A nanobody against Brachionus thioredoxin

The starting design is a 124-residue nanobody that sits against thioredoxin from Brachionus mainly through its CDR3 loop. Both chains are numbered sequentially, with no antibody numbering scheme.

Target: MVVRKVNTINEFNSYLQNPTFKSTVVKFTAQWCGPCRIIQPYFEQLSCSYPSVQFLEVDVDHLPDIMNWAQVRAMPTFTVFKNCIKIQEMVGVDQNELHNLIRKFAF

Starting nanobody: QVQLVESGGGSVQAGGSLRLSCAASGSVRSLYTMAWFRQAPGKGREGVAVISSSIYYADAVKGRFTISQDNAKNTLYLQMNSLKPEDTAMYYCAATGYFVLRGYVFRPDLYKYWGQGTQVTVSS

Folding the sequences together gives this model.
Amino acid sequence: MVVRKVNTINEFNSYLQNPTFKSTVVKFTAQWCGPCRIIQPYFEQLSCSYPSVQFLEVDVDHLPDIMNWAQVRAMPTFTVFKNCIKIQEMVGVDQNELHNLIRKFAF
Amino acid sequence: QVQLVESGGGSVQAGGSLRLSCAASGSVRSLYTMAWFRQAPGKGREGVAVISSSIYYADAVKGRFTISQDNAKNTLYLQMNSLKPEDTAMYYCAATGYFVLRGYVFRPDLYKYWGQGTQVTVSS
């Protein structure tokens, strides 16, 4: 299991600055979000398949400032960061779309 | 793939009531936000009522309209009471496969599936 839960804004910033990874994908989630739970096993499976990508999880109820900064409009949202800059996002639970997003930024 | 079909529109005098229905078919278990929008002639499409993580109403309809759905999520309803001529519009059922968040629930561009609409006409 390589998906990291983000606990603070400072921790989030530190993860985004980690030079070990080529890119970071952040799943924005909440406890009330059923589809967020449904897609979680696949998100975790992808984290094992693409070790060059950092996989993070942000709970929007606990970290609303990160949600607002990232302009999250719907749940779940998957956002790709590179060099601390948001470069692409996906909304929803389509597994093929999520796989394609991760694969695109794994190199 | 989801199909939405509205019914229950019609003509009614001011102060009357109508109940709109929206029958959903296809991959309905994947729908997490369902909504009613309306469009009056010469105006843009505006949000009326939304079921997402919570229920939301436009200010113009609060206390008069009630959105609901059955437990199977096959049918979305809009109970419209105390109708006014200003409520005259084409009413559309809309849905999408994610939870649309509070500040965005009335944005039509976030809804993937749309019905063809049902006309509501309220006369003075």

In CDR3, F99 lies against the target's W32, C33 and P35, while L101 meets target residues V72 through M75. Their backbones hydrogen bond to the target's M75 and R73, respectively. The nanobody's Y98 covers target A74, V91 and G92, and its Y104, R107 and L110 gather around R73. Outside CDR3, its Y32 touches target P35 and its S53 touches target W32.

All structures and binding outcomes here are computational estimates, and none has been measured. Each mutant is made from and compared with the reference, the best design so far.

F99Y, in CDR3, is expected to enhance affinity and becomes the reference. Tyrosine keeps phenylalanine's contacts with the target's W32, C33 and P35, and the backbone bond to M75. Either ring suits this largely nonpolar patch, and no new contact explains the gain.

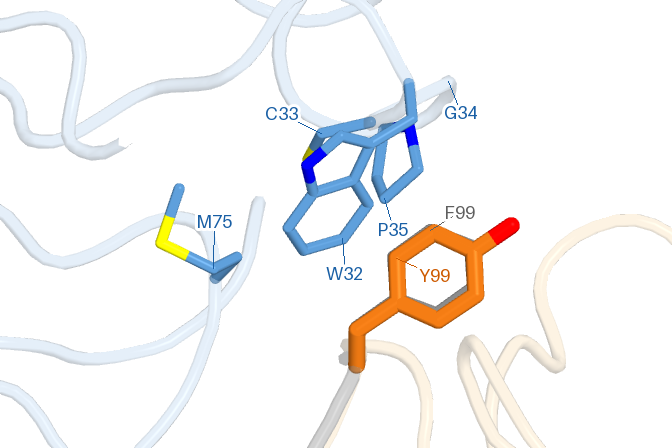
F99Y beside target W32, C33, G34, P35 and M75, with the old side chain gray, the new one orange and the target blue. In every panel, a dashed line is a polar contact in that particular model; the description keeps to bonds found in a majority of the models.

L101Q ranks far lower. Leucine lies along the target's V72 to M75, whereas with glutamine the complex can no longer be modelled reliably. A polar amide is probably a poor match for the hydrocarbon surface there.

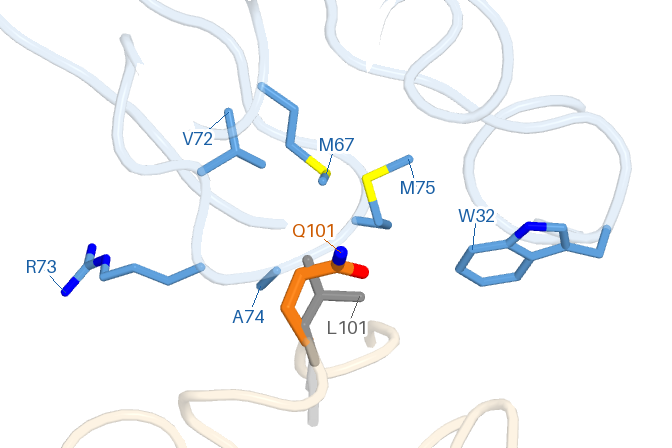
L101Q with target W32, M67 and V72 through M75.

G97A leaves predicted affinity about the same and is not kept. Neither glycine nor alanine makes lasting contact with the target from this CDR3 position, and the loop seems to tolerate a methyl group.

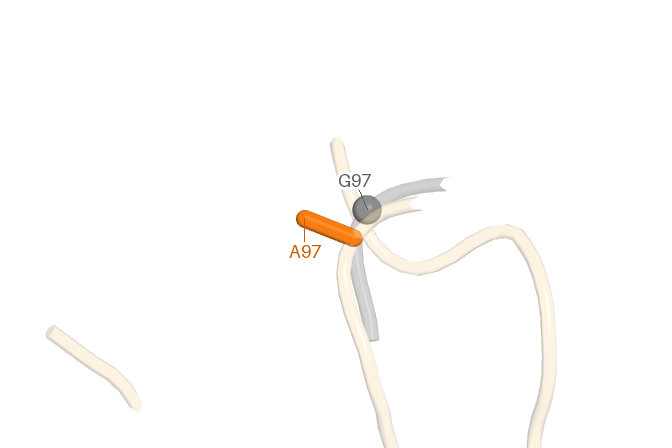
G97A, with no target residue near enough to draw.

G97L, at the same position, is expected to reduce affinity. Leucine also stays clear of the target, so the contacts give no reason. Its bulk may disturb the loop where alanine's does not.

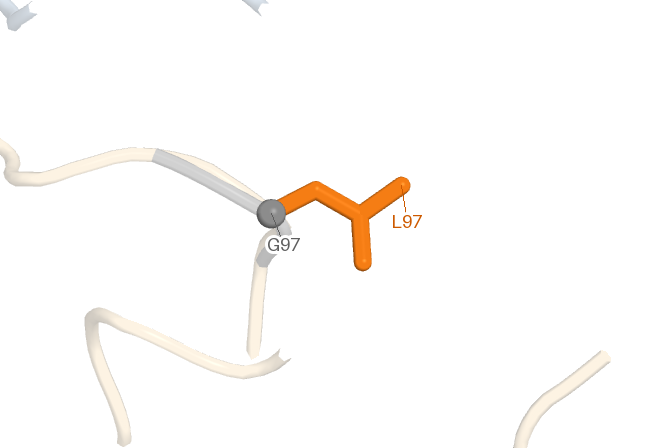
G97L, with no target residue within drawing range.

With Y104R, the design ranks far lower. Tyrosine rests against the target's R73, but the arginine mutant has no dependable binding arrangement. The swap trades an aromatic ring, a good partner for arginine, for a positive charge that could repel it.

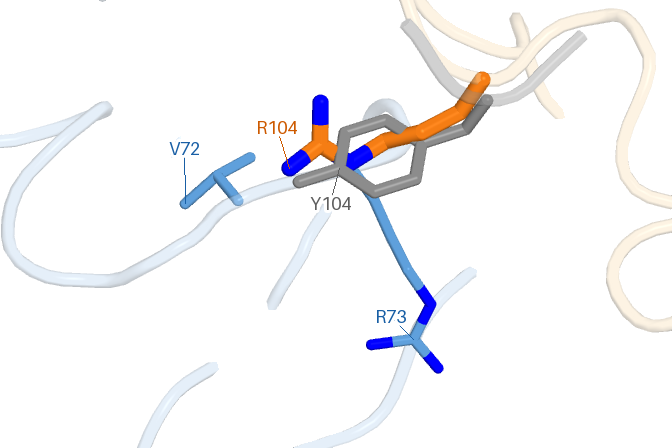
Y104R near target V72 and R73.

L101I ranks lower. Isoleucine retains the contacts with target V72 through M75 and the backbone bond to R73. Since the two residues are similarly hydrophobic, shape is the likely difference: isoleucine branches nearer the backbone and may fit less snugly.

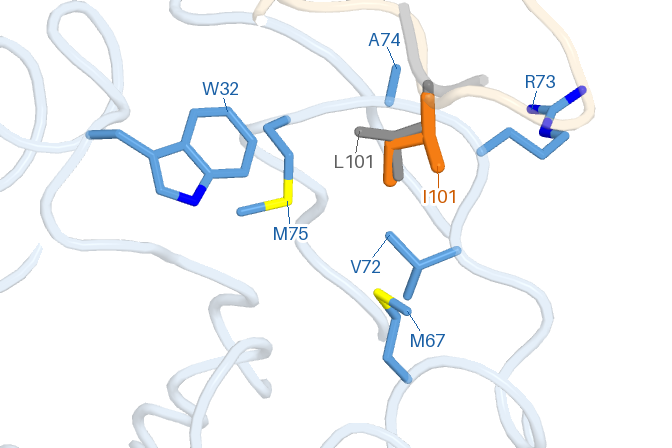
L101I alongside target W32, M67 and V72 through M75.

The swap Y104S is expected to reduce affinity. Serine still reaches the target's R73, but offers far less surface than tyrosine. A hydroxyl alone apparently cannot stand in for the ring.

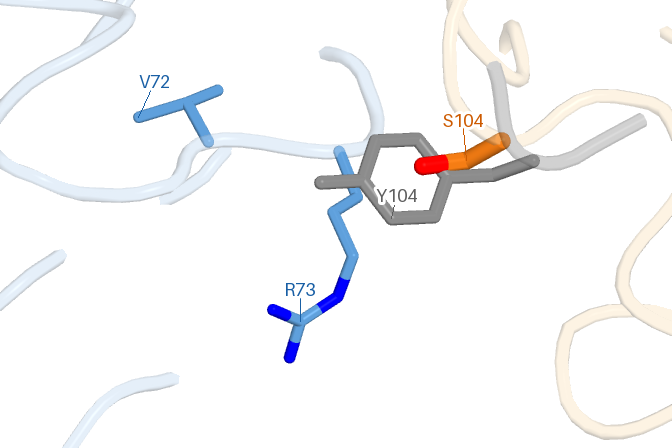
Y104S next to target V72 and R73.

In CDR1, Y32V ranks lower. Both side chains touch the target's P35, on a helix. Aromatic rings often stack well against proline, and the shorter valine probably covers it less fully.

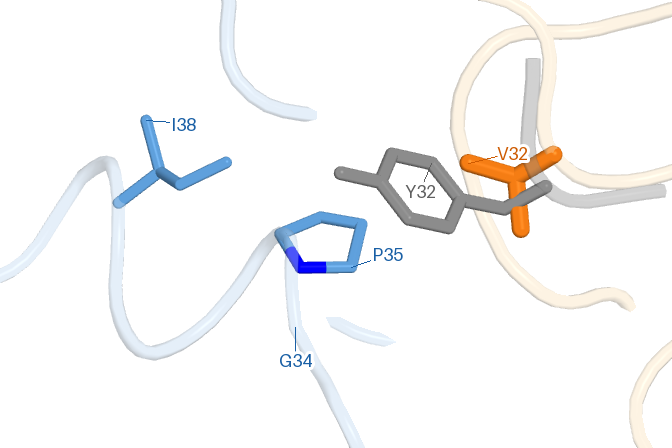
Y32V with target G34, P35 and I38.

L110Y, in CDR3, is expected to reduce affinity. Tyrosine takes over leucine's contact with the target's R73, and the nanobody's R107 is no longer close to that like charge. Any relief of repulsion is insufficient, perhaps because a rigid ring fits poorly here.

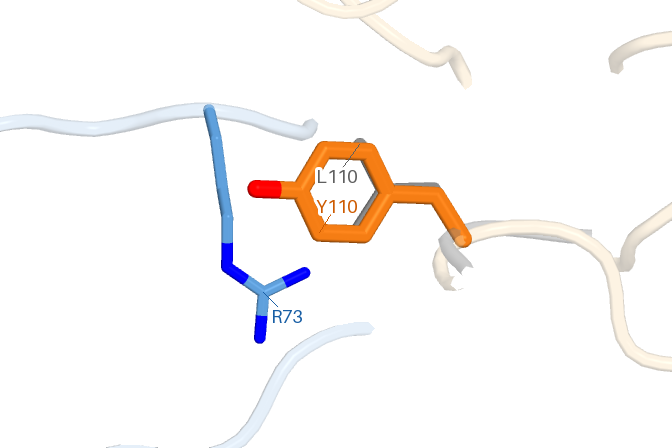
L110Y beside target R73.

L110M ranks higher and joins F99Y in the reference. Methionine also touches the target's R73, and the nanobody's R107 again loses its closeness to it. Since that happened with tyrosine too, the likelier advantage is a flexible, unbranched chain that can settle along the arginine.

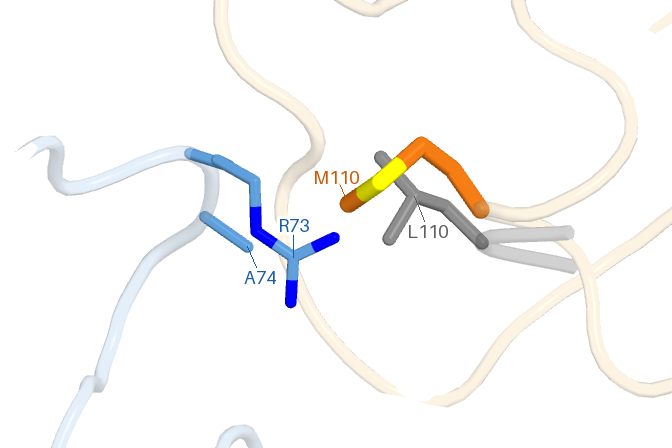
L110M with target R73 and A74.

Y104D is expected to reduce affinity sharply. Aspartate keeps the contact with the target's R73 and adds a salt bridge, while the nanobody's R107 is back near R73. The ion pair presumably cannot repay the lost ring and the cost of stripping water from a carboxylate.

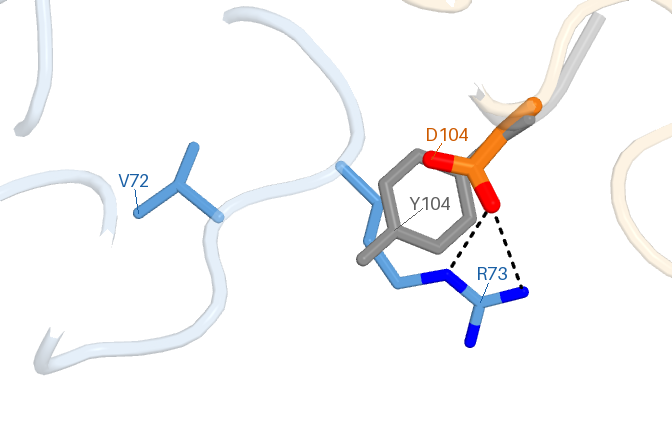
Y104D facing target V72 and R73.

T96A, near the start of CDR3, ranks higher and is carried forward with F99Y and L110M. Neither threonine nor alanine has a steady contact with the target, so the benefit may come indirectly, through the loop's conformation. It comes even though the nanobody's R107 is again close to target R73.

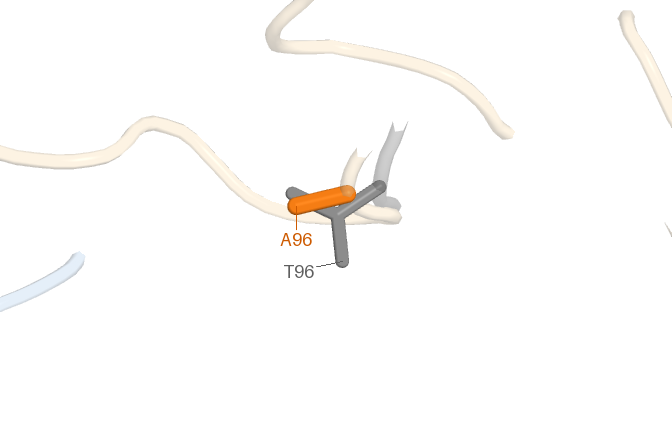
T96A, with no target residue close enough to show.

Y99G ranks far lower. Tyrosine covers the target's W32, C33 and P35, and with glycine no trustworthy complex emerges. Removing the side chain probably leaves that patch bare and loosens the backbone that bonds to M75.

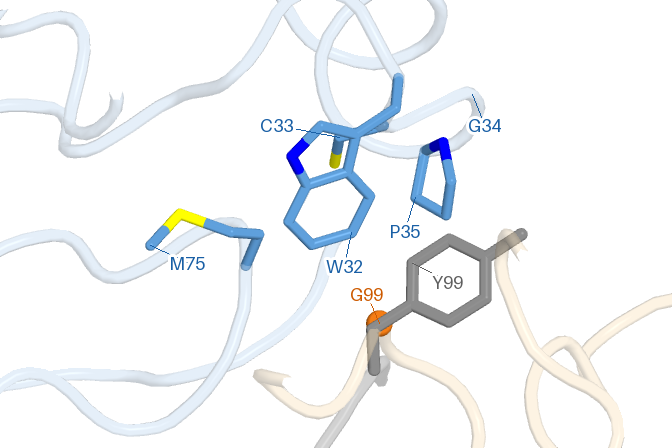
Y99G beside target W32 through P35 and M75.

For Y98D, also in CDR3, the expected reduction in affinity is large. Aspartate still touches the target's A74 and V91 but loses G92. These residues offer no opposite charge, so a short acidic side chain is probably a poor substitute for a broad ring.

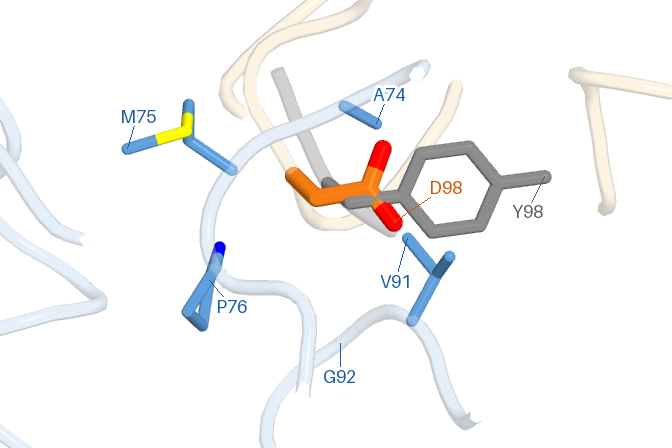
Y98D with target A74, M75, P76, V91 and G92.

Y99M ranks about level, and the reference keeps tyrosine. Methionine preserves the contacts with target W32, C33 and P35 and the backbone bond to M75. This suggests that the position needs substantial nonpolar surface, but neither a ring nor a hydroxyl specifically.

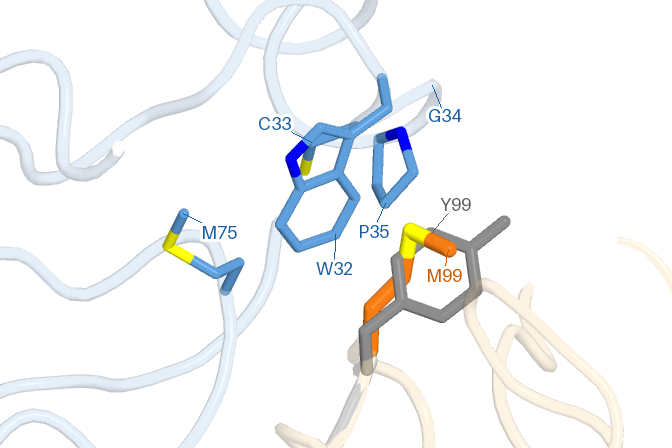
Y99M against target W32 through P35 and M75.

L101K is expected to reduce affinity greatly. In the current reference, leucine touches the target's W32 as well as V72 through M75. Of these, lysine keeps only R73, with its backbone bond, and instead touches M67 and hydrogen bonds to N68. Like glutamine, it seems too polar for the site, and its new bond does not compensate.

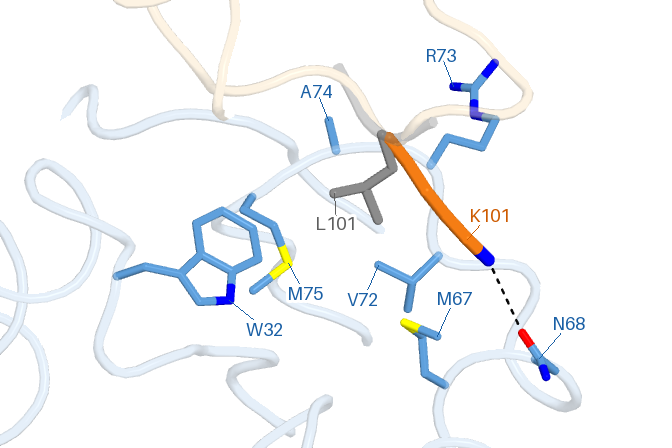
L101K among target W32, M67, N68 and V72 through M75.

The best design overall carries T96A, F99Y and L110M. It ranks far higher than the start, and its interface is predicted with confidence.

Final nanobody: QVQLVESGGGSVQAGGSLRLSCAASGSVRSLYTMAWFRQAPGKGREGVAVISSSIYYADAVKGRFTISQDNAKNTLYLQMNSLKPEDTAMYYCAAAGYYVLRGYVFRPDMYKYWGQGTQVTVSS

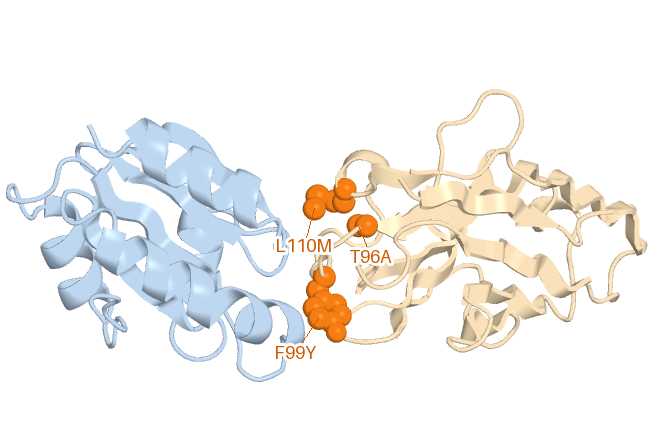
The whole final complex, with the target pale blue, the nanobody pale orange and the changed side chains as orange spheres.

The predictions favor a binder that lays nonpolar side chains across this target while hydrogen bonding, backbone to backbone, with its R73 and M75. Nanobody positions 98, 99, 101 and 104 carry the interface. Position 99 does best with tyrosine or methionine over the target's W32, C33 and P35, and 101 with leucine along V72 to M75. Tyrosine is favored at 98 over target A74, V91 and G92, at 104 against R73, and at 32 against P35. Methionine is preferred at 110, also beside R73, while small residues suit the positions that make no steady contact: alanine at 96, and glycine or alanine at 97.

The predictions argue against charge at 98, 101 or 104, even when it brings a salt bridge or hydrogen bond. They also disfavor glutamine or isoleucine at 101, glycine at 99, smaller replacements for the rings at 32 and 104, bulk at 97 and tyrosine at 110. Separating the nanobody's R107 from the target's R73 is not in itself a reliable guide to better predicted affinity.